# A helical minibinder against a Bacteroides integrase-like domain

The surface covered by this binder ran across two helices and a loop of a Bacteroides phage integrase SAM-like domain-containing protein. One helix offered a tryptophan, a histidine and a valine, with arginines nearby. The other presented an asparagine, threonines and a lysine, and the loop added another valine.

Target sequence: MKQKLLLEMLSSTILELRANGQWGTAHVYRSARNSFSAFNDDKDIPFCKLNPNLLKRFEIYLRQRRCSWNTVSTYMKVLRAVYNRAVDNGYALYIPRLFRHVHTSVCADQRRSLDASDIGNFYR

The starting minibinder, 64 residues forming two helices joined by a loop: NEELEEIQEALFQELLQQFLAQFDKEGPVDDDESEKEFMAAFEAFMDFLEYLMEFLEELAEEAQ

A model of the two together, with the target as the first chain:
């Protein structure tokens, strides 16, 4: 059974969002698609190759590119929405707890919360 | 903490939808310059949310 490709489905979802007048949402989806494409050397992947380790590597990539945690969480929500739609439409098989190792919820800036405690325990 | 996190997530989703809705009225501008302008606004919005979430944490600590 051939599965649909991730970036292909992101692109078709972007077109649908534009057709529905959801230009702001389409911008977010385009940004997530471009970031994943850059992470994966501009190569698409089938949904069957999504796994928690791959998503964690994408998260690490985004943080290395200095994306805020809230941007990371937003991109993960986009990927999850596209994946869930692919499963619902029969384009992909369900993968239990696929996003369990990545941030998909809003975060406060952890660097600010660590400043005071870092003084007491800093080794460098 | 779990109650605060649920409130923060609900507020985040609400404010994000309001932010995105502002761009729905701008019409079809789909090029690299439009993407850069959106991302600059989006990053500024994310900075605001970070500040807001930190502020809510400070309020929750003071209300104990």
């Amino acid at each position: 059974m051939k599965q649909k490709l991730l970036l292909e489905m992101l692109s078709s979802t972007i077109l649908e969002l534009r057709a529905n007048g959801q230009w702001g949402t389409a911008h977010v989806y385009r940004s997530a698609r471009n970031s994943f494409s850059a992470f994966n050397d501009d190569k698409d992947i089938p949904f069957c190759k999504l796994n928690p380790n791959l998503l964690k590597r994408f998260e690490i990539y985004l943080r290395q590119r200095r994306c805020s945690w809230n941007t990371v969480s937003t991109y993960m929500k986009v990927l999850r929405a596209v994946y869930n739609r692919a499963v619902d439409n029969g384009y992909a098989l369900y993968i239990p707890r696929l996003f369990r190792h990545v941030h998909t919820s809003v975060c406060a800036d952890q660097r600010r919360s660590l400043d005071a405690s870092d003084i007491g325990n800093f080794y460098r | 903490n779990e109650e605060l996190e649920e409130i923060q997530e609900a507020l985040f989703q609400e404010l994000l939808q309001q932010f995105l809705a502002q761009f729905d009225k701008e019409g079809p501008v789909d090029d690299d310059e439009s993407e850069k302008e959106f991302m600059a606004a989006f990053e500024a919005f994310m900075d605001f949310l970070e500040y807001l979430m930190e502020f809510l944490e400070e309020l929750a600590e003071e209300a104990q």

In the binder's first helix, E9 formed a salt bridge with target K77 and F12 lay against target K77 and V106, while D24 hydrogen-bonded to the backbone of target W23 and G24. The connecting loop reached target R18, W23 and R30, and the second helix laid its F38, M39, F42, M46 and M53 across the site.

All structures and effects here were computed rather than measured, by predicting each complex and comparing the interfaces. Each candidate was made from, and judged against, the best design so far, called the incumbent.

## The face of the second helix

The first candidate, F to W at position 42, left predicted affinity about the same. The phenylalanine had rested on target T71 and T74. The tryptophan kept T74, reached target V28 and hydrogen-bonded to T71, but binder E9, F12 and L20 each lost some packing. A larger ring seemed to fit without net benefit, and F42 stayed.

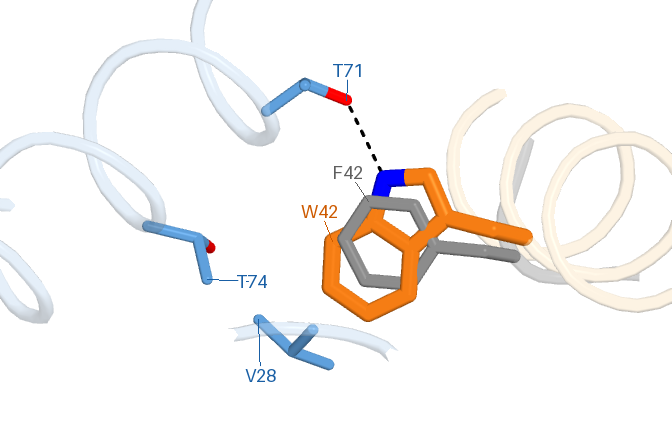
F to W at position 42, with the old side chain gray, the new one orange and target V28, T71 and T74 blue. Throughout, dashed lines are the polar contacts of just the one model drawn; the text goes by what most predictions agree on, which may be fewer bonds.

With L to I at position 49, predicted affinity was higher. The leucine had only grazed target N70, and the isoleucine only grazed target N70 and V106. Elsewhere, binder M53 gained target C107 and binder F12 left target K77. Branching nearer the backbone may have adjusted how the helix sat, though the contacts gave no clear explanation. This candidate became the incumbent.

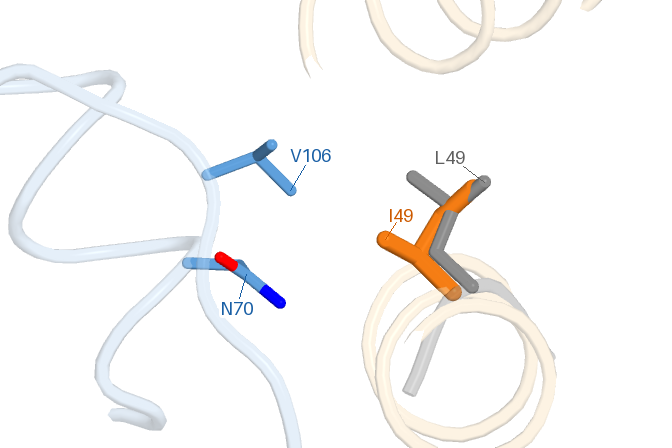
L to I at position 49, beside target N70 and V106.

I to Y at position 49 underperformed in silico. Despite its size, the tyrosine made the same glancing contacts with target N70 and V106. Binder E35 lost a hydrogen bond to target H27 and binder F42 came off target T74, although binder E5 reached target C107. The bulky ring may have disturbed the fit further along the helix, and I49 was kept.

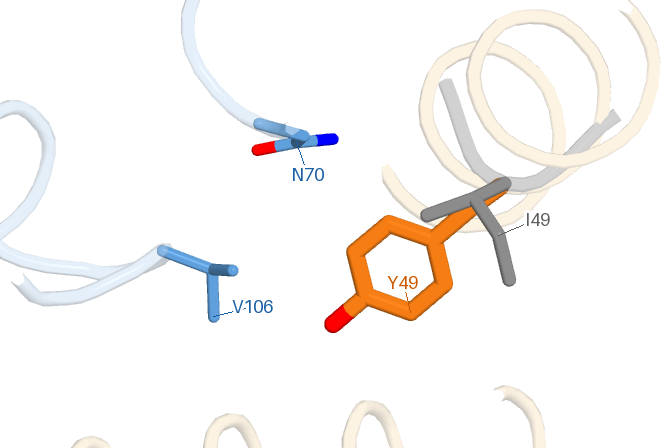
I to Y at position 49 near target N70 and V106, with the old binder laid onto the new pose.

F to T at position 38 was expected to hurt badly. The phenyl ring had spanned target H27 and V28, whereas the short threonine reached only H27. Binder D32 also lost its salt bridge to target R30, and binder E35 lost contacts with target H27 and R30. The ring, which was retained, probably both covered the valine and supported these polar neighbours.

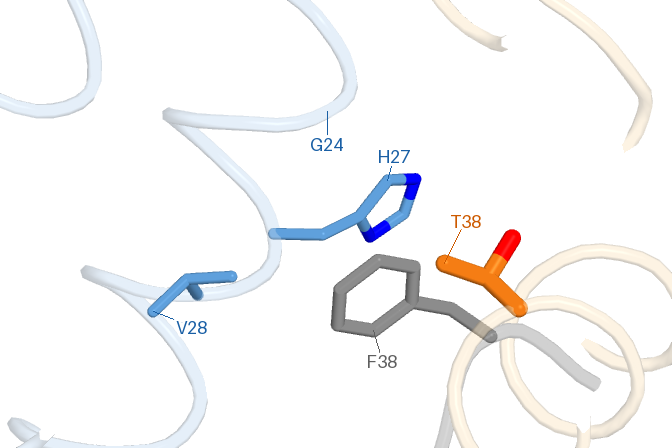
F to T at position 38, with target G24, H27 and V28.

## The connecting loop

Replacing D with Q at position 30 made no appreciable difference to predicted affinity. The aspartate's salt bridges to target R18 and R30 gave way to contact with target W23 and a hydrogen bond to target H27. Binder D32 lost its salt bridge too, and binder M39 left target S31. Gains and losses apparently balanced, and the incumbent stood.

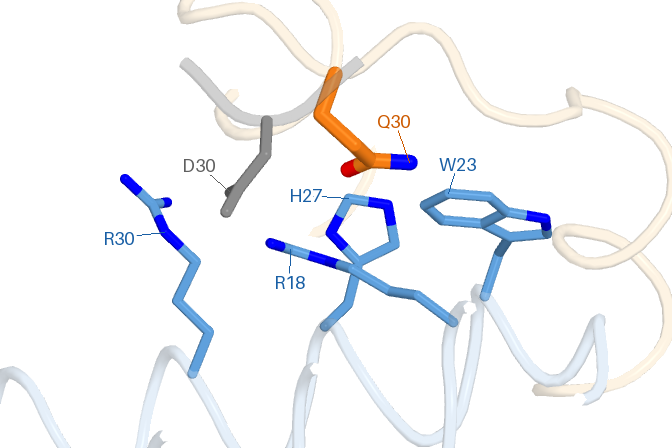
D to Q at position 30, among target R18, W23, H27 and R30.

The candidate carrying V to S at position 29 outperformed the incumbent in silico. The valine had made no consistent contact, but the serine hydrogen-bonded to target H27 through both backbone and side chain. Next door, binder D30 traded its salt bridge with target R18 for contact with target W23 and a backbone hydrogen bond to target R30. A small hydroxyl side chain plausibly let the loop settle against the histidine. S29 was carried forward.

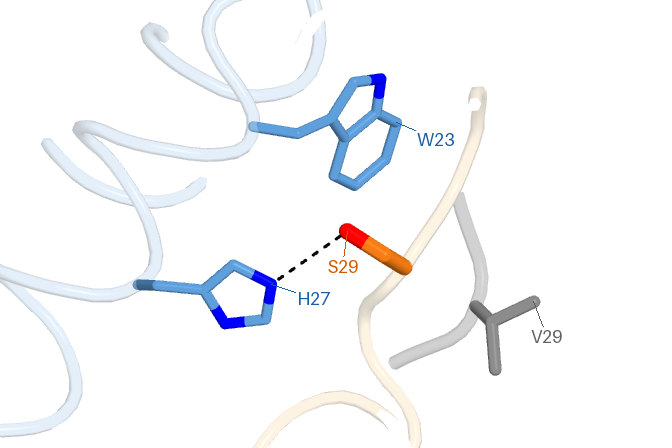
V to S at position 29, near target W23 and H27.

## Along the helices

Two replacements came together, E to Q at position 35 and I to T at position 49, and predicted affinity was higher. Q35 gave up the glutamate's salt bridge to target R30 but stayed against that residue. It also kept the hydrogen bond to target H27, adding packing and a bond to the histidine's backbone. T49 hydrogen-bonded to target N70, which isoleucine had merely brushed. Both appeared to suit their polar partners, but neither could be credited alone. Both entered the incumbent.

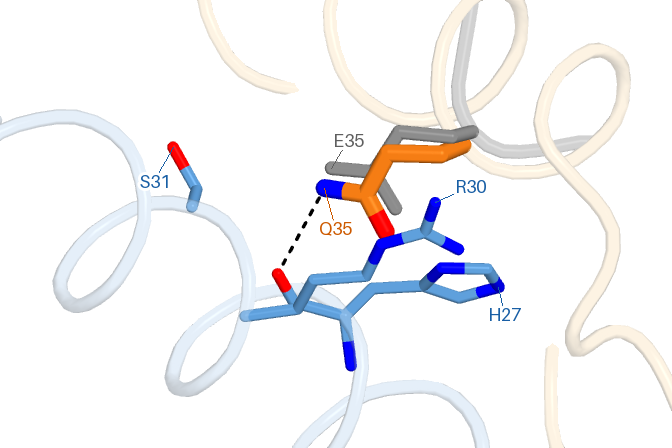
E to Q at position 35, with target H27, R30 and S31.

Q to F at position 8, combined with F to N at position 38, underperformed severely in silico. Binder Q8 had been at the fringe of target V106, and binder F38 had covered target H27 and V28. The new binder could not be placed reliably, so its contacts could not be read. Losing the ring at 38 was a plausible cause, given the threonine result, but the pair did not isolate it. Neither replacement was kept.

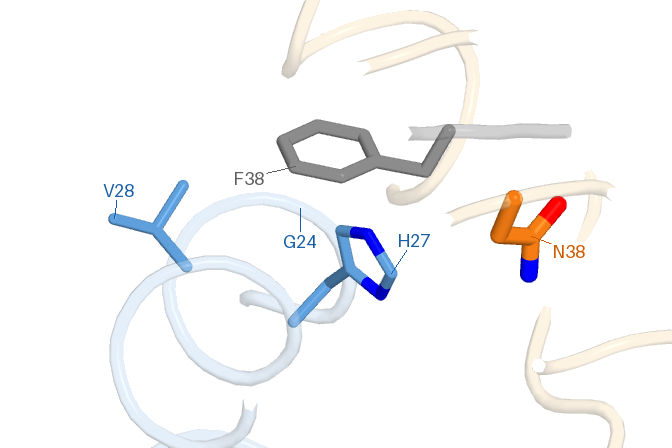
F to N at position 38, with target G24, H27 and V28.

## Around the target's histidine

Predicted affinity was lower with S to I at position 29. Isoleucine has no hydroxyl, and it only skimmed target H27, losing the backbone hydrogen bond as well as the side-chain one. Binder D30 gained salt bridges to target R18 and R30, which apparently did not compensate. The serine stayed.

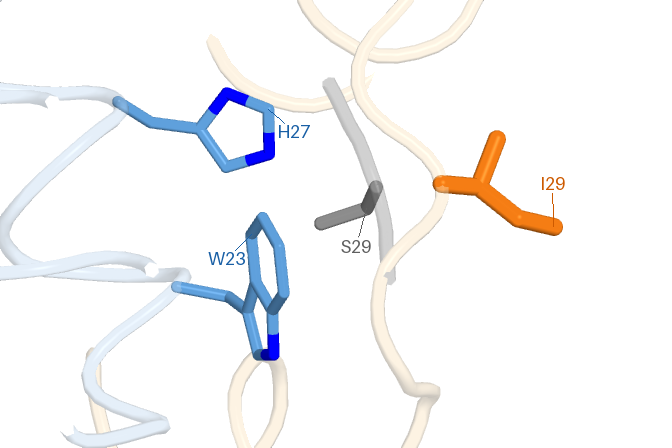
S to I at position 29, near target W23 and H27.

F to H at position 38 gave much lower predicted affinity. The new ring lay against target G24 and H27 but no longer against V28, while binder F42 picked up target T74. Aromatic character alone seemed insufficient, perhaps because the smaller, more polar imidazole was a poor cover for a valine. The incumbent was unchanged.

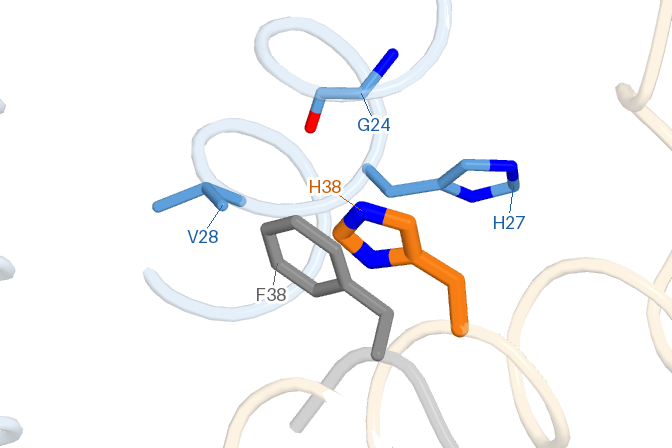
F to H at position 38, with target G24, H27 and V28.

G to L at position 27 of the binder was expected to hurt. The glycine had scarcely met target W23, and leucine added only a faint touch on target H27. Binder D30 and E5 gained contacts, but binder S29 lost its side-chain hydrogen bond to that histidine. Glycine allows backbone angles that leucine resists, so it may have helped the loop present the serine. It was retained.

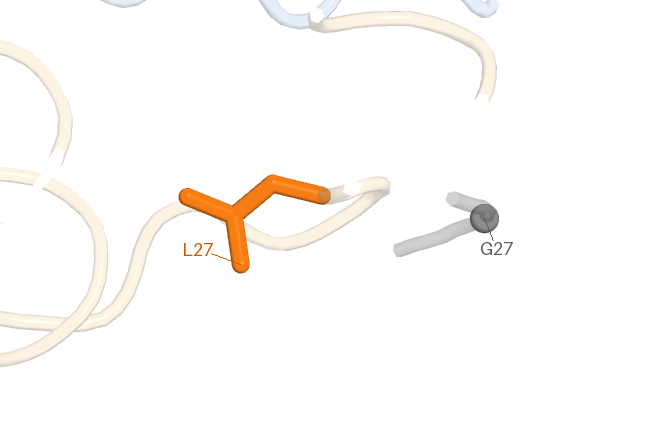
G to L at position 27, with the old binder laid onto the new pose.

With F to L at position 38, the candidate underperformed by a wide margin in silico and was set aside. Leucine held on to target H27 but lost target V28, with no changes elsewhere. This suggested that hydrophobicity was not enough without the reach and flat face of the phenyl ring.

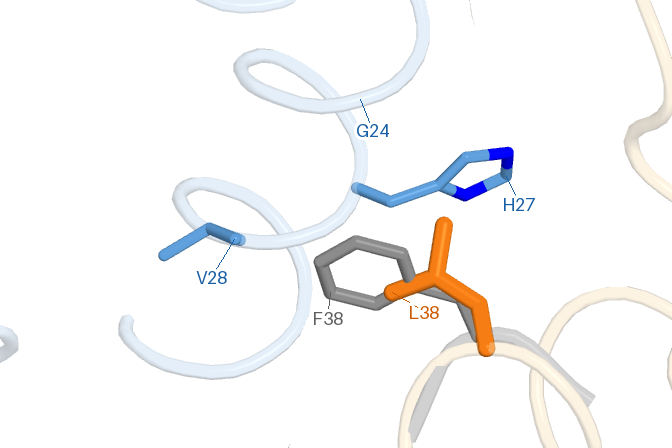
F to L at position 38, with target G24, H27 and V28.

## Around the target's asparagine

T to L at position 49 together with E to D at position 50 lowered predicted affinity. Leucine could not make the threonine's hydrogen bond to target N70. The glutamate had lain along target S68, W69 and N70, hydrogen-bonding to the serine and to the backbone of the others, while the shorter aspartate only skirted target N70, Q110 and R112. Binder M46 also came off target T71 and T74. Either replacement could have been responsible, and both were dropped.

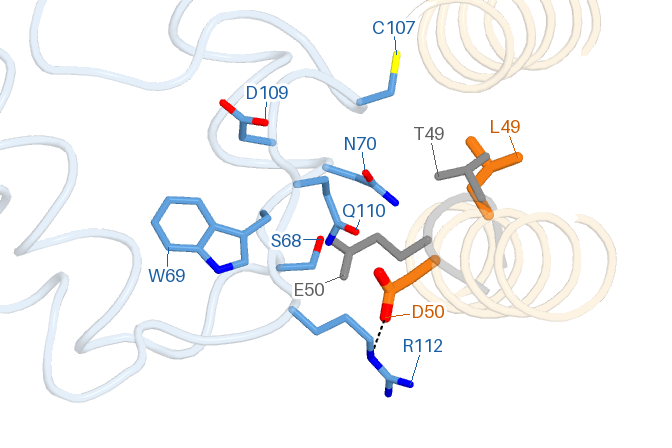
T to L at position 49 and E to D at position 50, with target residues including S68, W69, N70, Q110 and R112.

On its own, E to N at position 50 was expected neither to help nor to hurt. The asparagine abandoned target S68, W69 and N70 to sit against target D109 and bond to its backbone, and binder F42 and M46 lost some packing. The glutamate's network thus looked replaceable. That hinted at position 49 in the preceding result, although aspartate and asparagine need not behave alike. E50 remained.

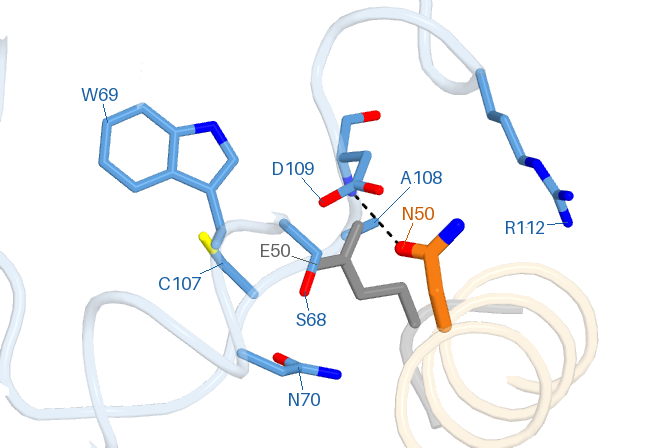
E to N at position 50, with target residues including S68, W69, N70 and D109.

## The loop-side half of the second helix

Predicted affinity fell steeply with F to I at position 42. In the incumbent, the ring bridged target V28 and T71, one on each of the site's helices. Isoleucine hardly reached V28, and binder M53 lost target V106. Since tryptophan had been tolerated earlier, the position seemed to need a large aromatic side chain. F42 was kept.

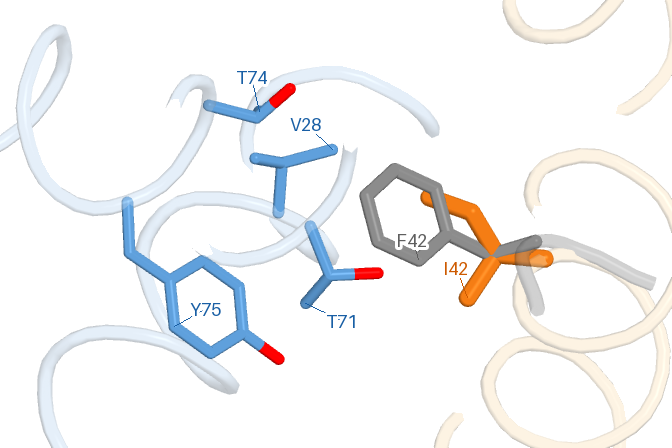
F to I at position 42, among target V28, T71, T74 and Y75.

A candidate pairing F to S at position 38 with M to Y at position 39 greatly underperformed in silico. S38 lost target V28 and kept only a trace of contact with target H27. Y39 left the methionine's place on target S31 for the margins of target C67 and Y75. Binder E43 gained hydrogen bonds to target S68 and T71, but binder D24 and S29 each lost hydrogen bonding. The result matched other losses of F38, though the tyrosine's share was unknown, and neither replacement was adopted.

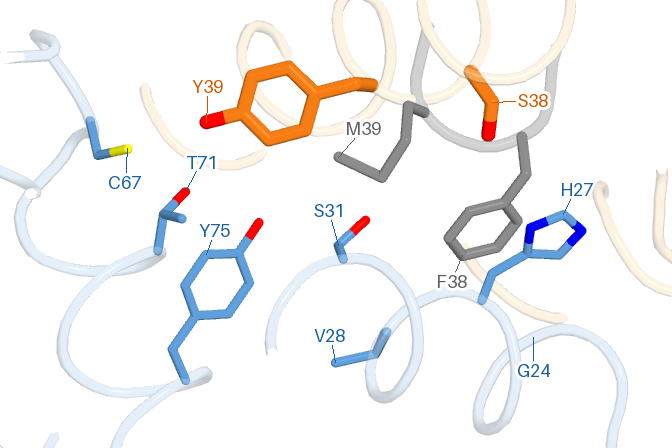
F to S at position 38 and M to Y at position 39, with target residues including H27, V28, S31, C67 and Y75.

D to W at position 32 was expected to hurt a great deal. The aspartate had formed a salt bridge with target R30, whereas the tryptophan found no lasting partner. Binder S29 also lost its hydrogen bonds to target H27, although binder D30 gained a salt bridge to target R18. The cost may have come from a disturbed loop as well as the missing charge, since that salt bridge from D32 had vanished harmlessly in the Q30 candidate. D32 stayed.

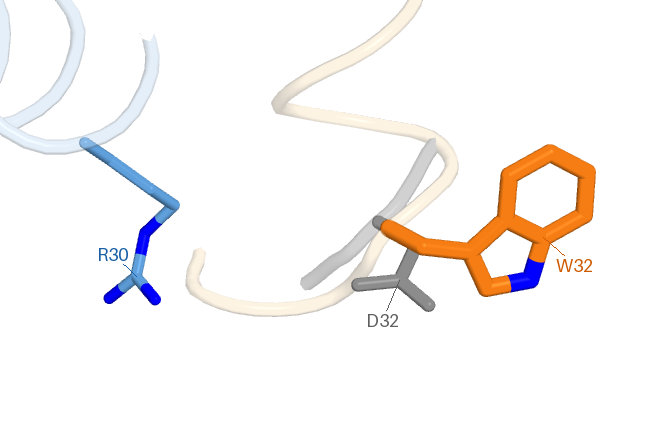
D to W at position 32, with target R30.

## What this surface asked of a binder

The best design was the incumbent formed when Q35 and T49 joined S29. Relative to the start, it carried V to S at position 29, E to Q at position 35 and L to T at position 49. Its predicted affinity was far higher, and its interface was modelled with confidence.

Final sequence: NEELEEIQEALFQELLQQFLAQFDKEGPSDDDESQKEFMAAFEAFMDFTEYLMEFLEELAEEAQ

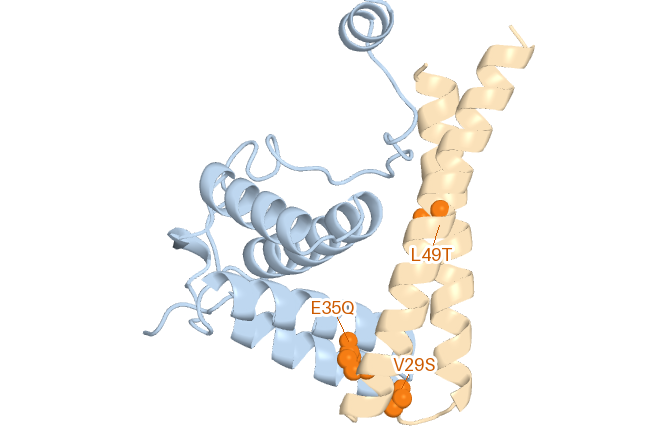
The final complex, with the target pale blue, the binder pale orange and side chains that differ from the start as orange spheres.

The predictions favored an aromatic centre: phenylalanine at binder position 38 over target H27 and V28, and a large ring at 42 between the target's helices. Around it they favored neutral hydrogen-bonding groups, namely serine at 29 facing target H27 and, tested as a pair, glutamine at 35 facing that histidine and threonine at 49 facing target N70. They also favored keeping binder G27 in the loop and binder D32 opposite target R30. Binder positions 30 and 50 each accepted an amide in place of an acid. Binder E9, F12, D24, M46 and M53 contacted the target but were never varied.

The things to avoid, by these predictions, were smaller or more polar side chains at binder position 38, isoleucine at 42, tyrosine at 49, and hydrophobic bulk at 27, 29 or 32, which in each case cost hydrogen bonding between the loop and the target's histidine.